# Reading an antibody interface on a PilZ domain

The surface covered by this antibody Fv is a patch of β-strands with neighboring loops and the start of a helix, where charged side chains mingle with hydrophobic ones. It belongs to a PilZ domain-containing protein from Myxococcia. All structures and binding effects here are computed, not measured, and may be mistaken.

Target: MPGFDYEKRRTLRVPVAFKVRVETKFGVMHGMGRDLSEGGMGVYLKKLPPVGSPVELSFEIPGSGRKVNITGEVMYQKRGKAGTDDDWIGVRFLRMDAESQLAIRDFVKKRGSGASPAPDRTPPPLPPRQGG

Starting Fv: VH: EVQLQQSGAELVRPGSSVKISCKGSGYTFKRNWINWVKQRPGQGLEWIGQISPKNGFTNYNGKFKGKATLTADKSSSTAYMQLSSLTSEDSAVYFCASEDFLKTLAMEFWGQGTSVTVSS VL: DIVLTQSPASLTVSLGQRATISCRASESDSGSFSDYLHWYQQKPGQPPKLLIYRVSNLESGIPARFSGSGSRTDFTLTINPVEADDVATYYCQQGGLQSGTFGGGTKLEIK

In silico complex, binder last:
Amino acid sequence: MPGFDYEKRRTLRVPVAFKVRVETKFGVMHGMGRDLSEGGMGVYLKKLPPVGSPVELSFEIPGSGRKVNITGEVMYQKRGKAGTDDDWIGVRFLRMDAESQLAIRDFVKKRGSGASPAPDRTPPPLPPRQGG
Amino acid sequence: EVQLQQSGAELVRPGSSVKISCKGSGYTFKRNWINWVKQRPGQGLEWIGQISPKNGFTNYNGKFKGKATLTADKSSSTAYMQLSSLTSEDSAVYFCASEDFLKTLAMEFWGQGTSVTVSS
Amino acid sequence: DIVLTQSPASLTVSLGQRATISCRASESDSGSFSDYLHWYQQKPGQPPKLLIYRVSNLESGIPARFSGSGSRTDFTLTINPVEADDVATYYCQQGGLQSGTFGGGTKLEIK
Repeated sequence: MPGFDYEKRRTLRVPVAFKVRVETKFGVMHGMGRDLSEGGMGVYLKKLPPVGSPVELSFEIPGSGRKVNITGEVMYQKRGKAGTDDDWIGVRFLRMDAESQLAIRDFVKKRGSGASPAPDRTPPPLPPRQGG
Repeated sequence: EVQLQQSGAELVRPGSSVKISCKGSGYTFKRNWINWVKQRPGQGLEWIGQISPKNGFTNYNGKFKGKATLTADKSSSTAYMQLSSLTSEDSAVYFCASEDFLKTLAMEFWGQGTSVTVSS
Repeated sequence: DIVLTQSPASLTVSLGQRATISCRASESDSGSFSDYLHWYQQKPGQPPKLLIYRVSNLESGIPARFSGSGSRTDFTLTINPVEADDVATYYCQQGGLQSGTFGGGTKLEIK
């Protein structure tokens, strides 16, 4: 029967805290993983590449030690509170080898509870107004 | 400027193997995936697979698993494709092509092609 | 696996006219990578040449009479006006996480 409402399965997303090398057309930056799924990751960075930017992500999967290199596209920029290291980008994966994809999938499954937390719909706080 | 130079034409017997090369010049060779593409006479383009010269990672079209083996030598900026157990179906022109980092997943730079003829 | 179906298989036009070439992606994987559809020109005895990347971006050095459009599963290459130098076979290609599938090609001729 066409039109059945299928439960849409979402890629499980887990928090991470490992170093990520981020290469853009302007050079290399180093950041920290925020979260990881089979299809993408969040990365904390001091300087955020624009949305739409191609990037190469390199990191080592904890446990297995497998090094991965992934071509992605920046889908989100999020600015944190001024004076903090909470700025991050969300990256969609566009190119990787099949073995790295399997390793990421296995890592995420082992870390996950089988469901991602509901997205936080609270908007980020606005920066404090400066005196004036 | 990226340029890709492929090795010369090959005339080989059925059942043998052949290894063709794709030598890159220009500073972007090491960061870009190198794709391999087959074209039989009068036919269209068929994607074989790809290799990252940076780390040797590969992806293959399932049709070519066991037929094609991709390797790369980063120090010489050369990618290789070995074709094994050759039959007449393998007679074709084979191209290498480099993806451009900024044009993600597009094949911007192409080698001149290598003709492989499998003679019975 | 993504299948790209081009139409027509061959096309004959007069100089100065518009040529329109269609590329349709199968629905199985197109939604995730639909924006990574590219167009190439190939003349006999030559390698393919990139014309348009990511649906509608004109490659450097390609005349503005080439344009691309489309979304999701349906994409179009337009040549307007057609010139004699455009006699070639045209291919669409879609990138994927581990793939680079080509369409079957469209041969353009001038009458």

Numbering is sequential along each chain. Binder residues are marked heavy or light, and unmarked residues are the target's. Each variant is built on and compared with the template, the best design so far.

## Variant 1

The edits are heavy Glu99 to Phe, light Ser32 to Ile and light Tyr36 to Leu. The old residues respectively form a salt bridge with Arg95, a backbone hydrogen bond to Arg92, and contacts with Glu73 and Leu94.

The variant is far inferior by the score and has no reliable pose. Depriving Arg95 of its counter-charge is one plausible cause.

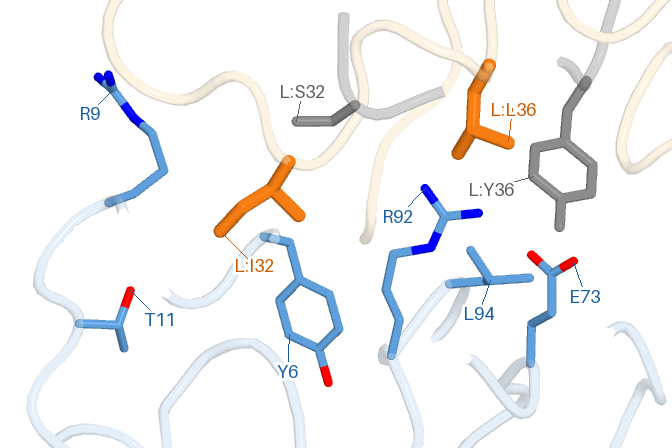
Light Tyr36 to Leu and Ser32 to Ile near Glu73, Arg92 and Leu94, with old side chains gray, new ones orange and target residues blue. Only one of the repeated predictions is pictured each time, with dashes for its possible hydrogen bonds; the text follows the consensus of the predictions, so the two can differ.

## Variant 2

Heavy Arg31 goes to Met, heavy Asn59 to Glu, heavy Glu99 to Arg and light Phe33 to Tyr. In order, these touch Glu23, the Met96 and Ala98 backbone, Arg95 and Leu94.

The set is computed to be very unfavorable, leaving the docking uncertain. Two salt-bridge partners disappear, and the new arginine would probably repel Arg95.

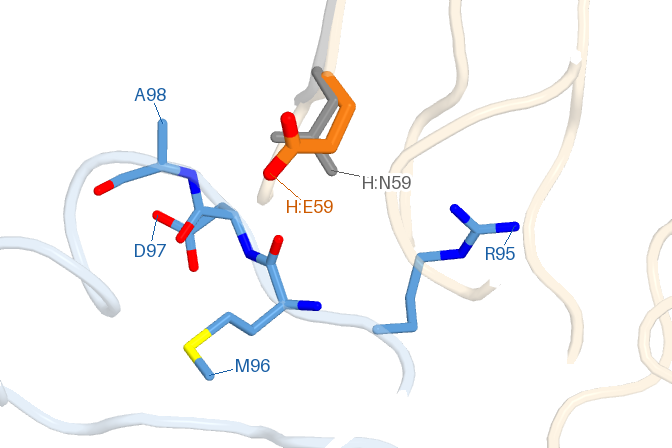
Heavy Asn59 to Glu, overlaid on the template's pose beside Arg95 through Ala98.

## Variant 3

Heavy Arg31, paired with Glu23, becomes Lys. Heavy Thr58, grazing Asp97, becomes Arg, and light Phe33, against Leu94, becomes Val.

A large reduction in affinity is expected, and no dependable pose emerges. Lysine keeps the charge, so suspicion falls more on the bulky arginine or thinner cover for Leu94.

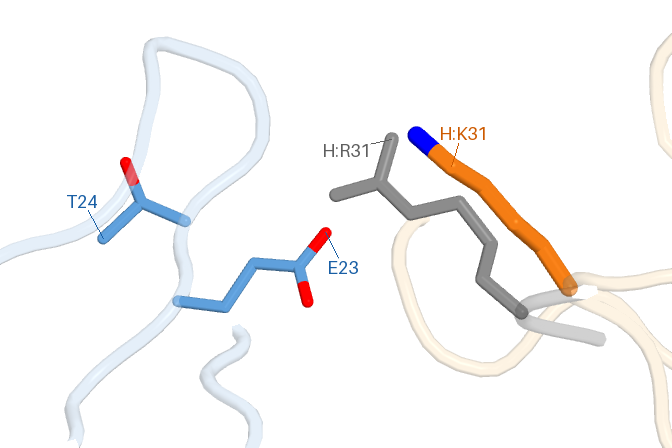
Heavy Arg31 to Lys near Glu23 and Thr24.

## Variant 4

Heavy Asn55, brushing Asn69, changes to Ser, and heavy Phe101, on Thr24, Lys25, Pro54 and Val55, to Leu. Heavy Leu105, on Leu94 and Arg95, changes to Val, and light Gly96, whose backbone bonds to Arg95, to Ile.

By the score this is much inferior, with no settled placement. Valine may fall short of Leu94, or isoleucine may distort light CDR3.

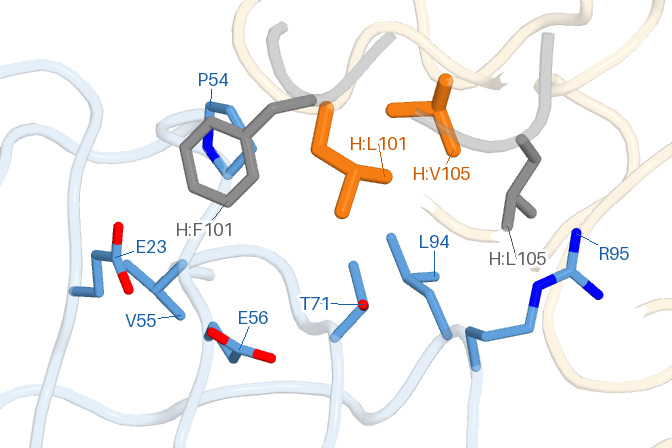
Heavy Phe101 to Leu and Leu105 to Val, overlaid on the template's pose near Pro54, Val55, Leu94 and Arg95.

## Variant 5

Heavy Arg31 and heavy Leu102, which contact Glu23 and Lys25 respectively, both become Tyr. Light Tyr36, touching Glu73 and Leu94, becomes Lys.

The result is computed to be strongly unfavorable, again without a trustworthy pose. Losing the Glu23 salt bridge and putting charge beside Leu94 could both contribute.

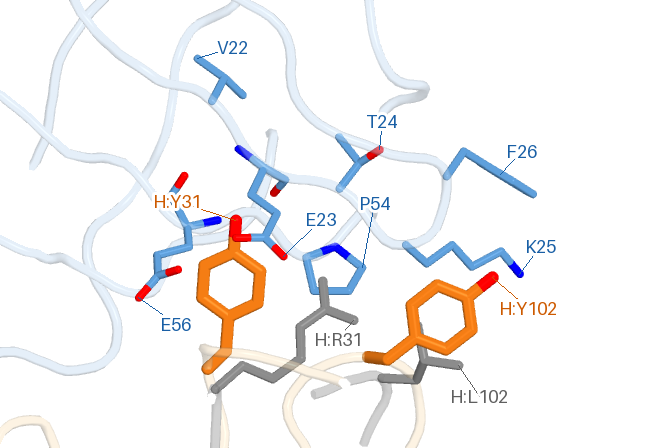
Heavy Arg31 to Tyr and Leu102 to Tyr, overlaid on the template's pose near Glu23 and Lys25.

## Variant 6

Heavy Phe101, on Thr24, Lys25, Pro54 and Val55, goes to Lys, while heavy Leu102, on Lys25, goes to Phe. Light Gly31, with no stable contact, also goes to Phe.

These edits are expected to enhance affinity, and the variant becomes the template. In a shifted pose, heavy Phe102 covers Glu23 through Lys25 and Pro54 through Glu56, while heavy Lys101 forms a salt bridge with Glu56. Light Phe31 meets Glu38, and light Asp35 pairs with Arg92, though close to Glu73. Adding a charge pair while keeping an aromatic on the patch likely helps, but no edit is isolated.

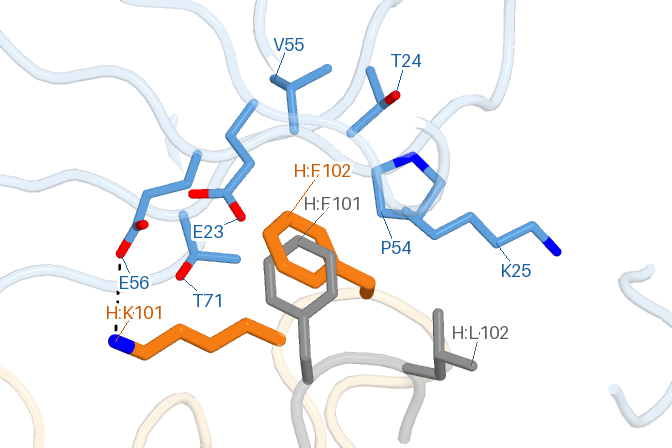
Heavy Phe101 to Lys and Leu102 to Phe among Thr24, Lys25, Pro54, Val55 and Glu56.

## Variant 7

Heavy Phe57, on Asp97, becomes Asn, and light Asp35, paired with Arg92, becomes Gly. Light Gly96, backbone-bonded to Arg95, becomes Asp, and noncontacting light Tyr53 becomes Trp.

Affinity is expected to fall sharply. The Asp97 and Arg95 contacts survive a pose shift, but the Arg92 salt bridge and light Gln98's bond to Met96 vanish, which may explain the drop.

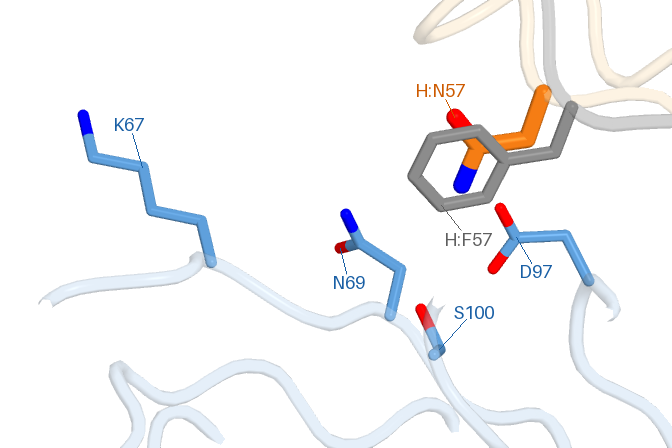
Heavy Phe57 to Asn near Asn69 and Asp97.

## Variant 8

Heavy Trp33, on Arg95, changes to Gln, and heavy Leu105, on Leu94, to Phe. Light Leu97, which lies along Phe93 through Met96 and Gln101 and bonds to Met96 backbone to backbone, changes to Tyr.

The combination is far inferior by the score and cannot be placed with confidence. Larger rings may not fit where the leucines sit, and Arg95 loses its aromatic neighbor.

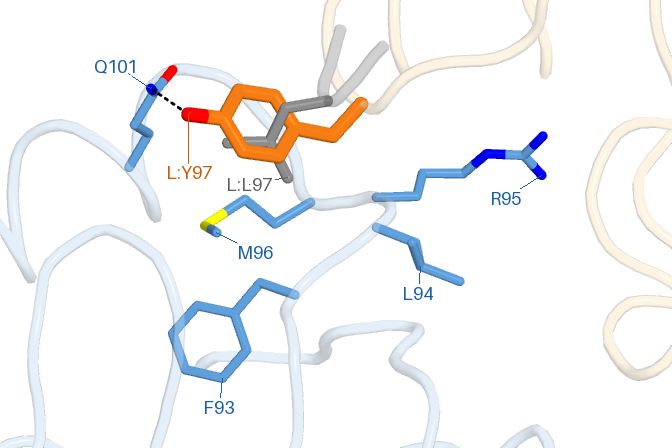
Light Leu97 to Tyr near Phe93 through Met96 and Gln101.

## Variant 9

The edits are heavy Phe57 to Met, light Phe31 to Leu and light Tyr36 to Trp. The old rings touch, in order, Asp97, Glu38, and Glu73 with Leu94.

This is computed to be unfavorable. Light Trp36 keeps both partners and adds Pro54, heavy Met57 moves to Asn69, and light Leu31 loses contact. The shifted pose breaks three heavy-chain contacts: Trp33 with Arg95, Lys54 with Glu56 and Asn59 with Met96. These losses apparently outweigh the gains.

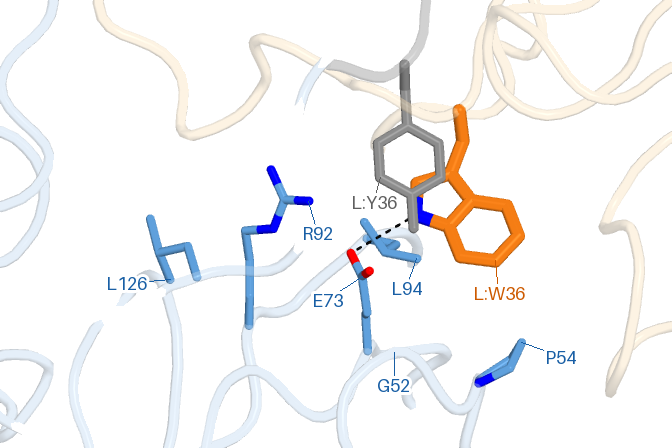
Light Tyr36 to Trp beside Pro54, Glu73 and Leu94.

## Variant 10

Heavy Asn59, bonded to the Met96 and Ala98 backbone, goes to Arg. Light Arg54, paired with Glu73, goes to Tyr, and noncontacting light Asn57 to Gly.

Reduced affinity is expected. Heavy Arg59 bonds to Asn69, Thr71 and the Arg95 backbone, but brings like charges together. The pose moves, heavy Trp33 and Gln50 stop packing on Arg95, and the Glu73 bridge and heavy Lys54's bridge to Glu56 go. The new bonds seem not to repay this.

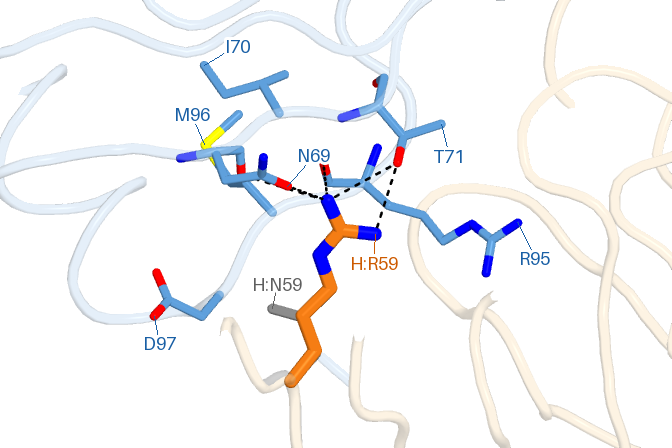
Heavy Asn59 to Arg near Asn69, Thr71 and Arg95, with the template overlaid on the new pose.

## Variant 11

Heavy Asn55, grazing Asn69, becomes Glu. Heavy Phe102, spread over the Thr24 and Pro54 patch, becomes Tyr, and light Arg54, Glu73's partner, becomes Gln.

The score marks this as much inferior. After a shift, heavy Tyr102 touches only Pro54, Glu56 and Thr71, heavy Glu55 sits near the like-charged Glu56, and light Gln54 makes no lasting contact. Both electrostatics and packing probably suffer.

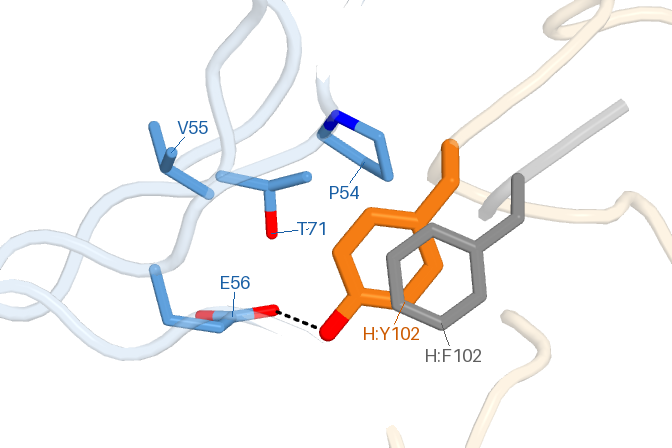
Heavy Phe102 to Tyr near Pro54, Glu56 and Thr71, with the template overlaid on the new pose.

## Variant 12

Heavy Phe57, on Asp97, changes to Lys, and heavy Thr58, brushing Asp97 and Ala98, to Asn. Light Ser99, backbone-bonded to Arg95, changes to Tyr.

The edits are computed to be highly unfavorable. Heavy Lys57 merely skims Asn69, and the other two lose contact. The likely cost is a displaced pose that pulls heavy Trp33 and Gln50 off Arg95 and heavy Lys54 off Glu56.

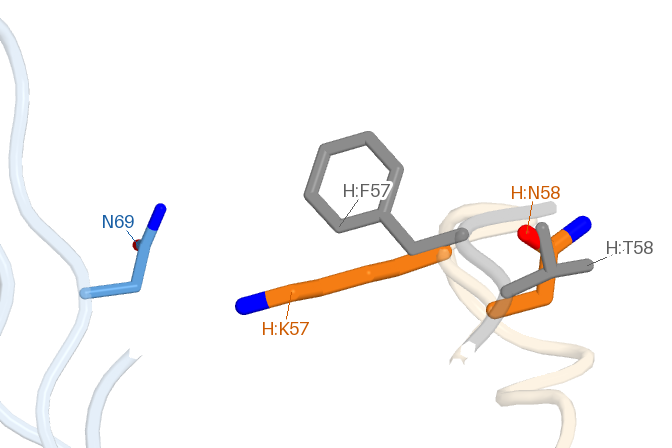
Heavy Phe57 to Lys and Thr58 to Asn near Asn69, with the template overlaid on the new pose.

## Variant 13

Heavy Gln50, on Arg95, goes to Ser, and heavy Leu105, on Leu94, to Tyr. Light Leu97, along Phe93 through Met96, goes to Asn.

Affinity is expected to be greatly reduced, and no credible pose appears. As in variant 8, both leucines are replaced, suggesting that this stretch prefers medium-sized aliphatic partners.

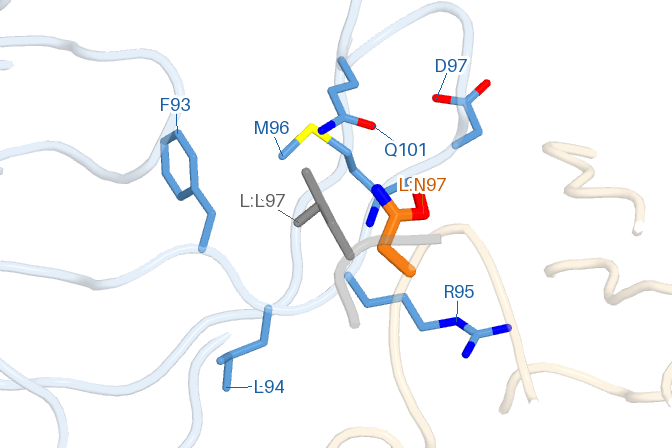
Light Leu97 to Asn near Phe93 through Asp97 and Gln101.

## Variant 14

Noncontacting heavy Ser52 becomes Asn, and heavy Phe57, on Asp97, becomes Gly. Light Tyr36, touching Glu73 and Leu94, becomes Leu. Light Gln98, which bonds to Met96 and Gln101 and rests on Asp97 and Ala98, becomes Thr.

The variant is superior by the score and takes over as the template. Light Leu36 keeps Leu94, light Thr98 packs against Gln101, and heavy Asn52 and Gly57 touch only faintly. As the pose adjusts, heavy Trp33 gains Met96 and Asp97, and heavy Lys54 gains Asn69. Removing bulk may let the heavy chain settle closer. Light Leu36 also appeared in variant 1, so it is tolerable in at least this setting.

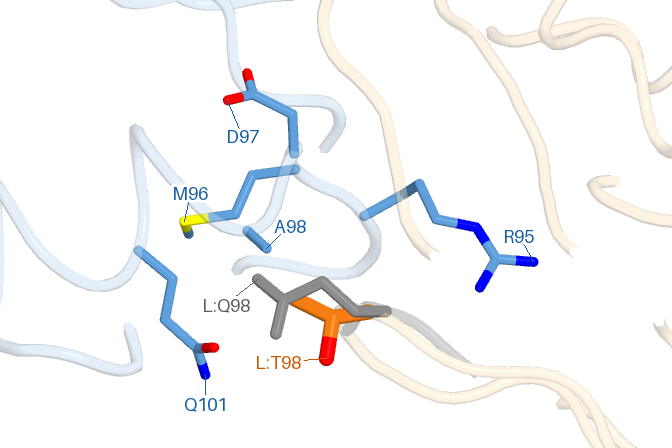
Light Gln98 to Thr near Met96, Asp97, Ala98 and Gln101.

## Variant 15

Heavy Thr58, backbone-bonded to Ala98, changes to Asp, and heavy Asn59, touching Met96 through Ala98, to Lys. Light Phe31, now without stable contact, changes to Tyr, and light Gly95, grazing Arg95, to Ala.

The outcome is computed to be very unfavorable. Heavy Asp58 and light Ala95 retain their contacts, and light Tyr31 reaches Arg9. Heavy Lys59 still bonds to Met96 but loses Asp97 and Ala98, and may be repelled by nearby Arg95.

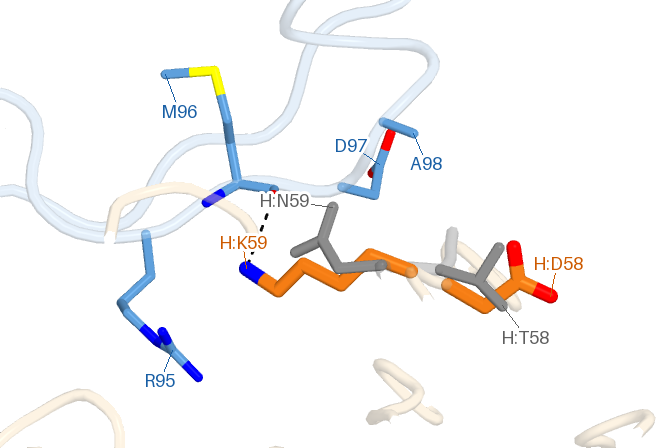
Heavy Asn59 to Lys and Thr58 to Asp beside Arg95 through Ala98.

## What the target asks of a binder

Variant 14 is the best design, far superior to the start by the score and with a confidently predicted interface. It carries heavy Asn52, Gly57, Lys101 and Phe102, and light Phe31, Leu36 and Thr98.

Final Fv: VH: EVQLQQSGAELVRPGSSVKISCKGSGYTFKRNWINWVKQRPGQGLEWIGQINPKNGGTNYNGKFKGKATLTADKSSSTAYMQLSSLTSEDSAVYFCASEDKFKTLAMEFWGQGTSVTVSS VL: DIVLTQSPASLTVSLGQRATISCRASESDSFSFSDLLHWYQQKPGQPPKLLIYRVSNLESGIPARFSGSGSRTDFTLTINPVEADDVATYYCQQGGLTSGTFGGGTKLEIK

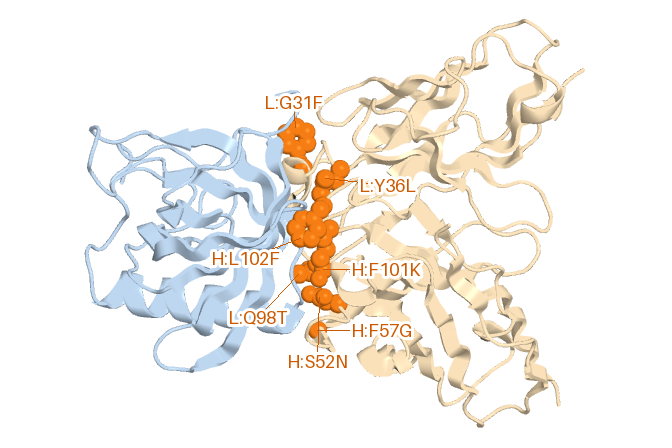
The final complex, with the target pale blue, the binder pale orange and side chains that differ from the start as orange spheres.

The predictions favor an interface centered on Leu94, Arg95 and Met96. Arg95 takes a carboxylate from heavy Glu99, packing from heavy Trp33 and Gln50, and backbone bonds from light Gly96 and Ser99. Leu94 takes hydrophobic side chains at heavy 105 and light 33, 36 and 97. The Met96 and Ala98 backbone suits the neutral amide of heavy Asn59.

Around this center, the predictions favor phenylalanine at heavy 102 over Pro54 and Val55, lysines at heavy 54 and 101 facing Glu56, light Arg54 facing Glu73, and light Asp35 facing Arg92. Small residues are accommodated at heavy 57 and light 98.

They disfavor positive charge beside Arg95, negative charge beside Glu56, replacing the central leucines, and new contacts that cost Arg95 its packing. Because every variant combines edits, these preferences for individual positions remain inferences.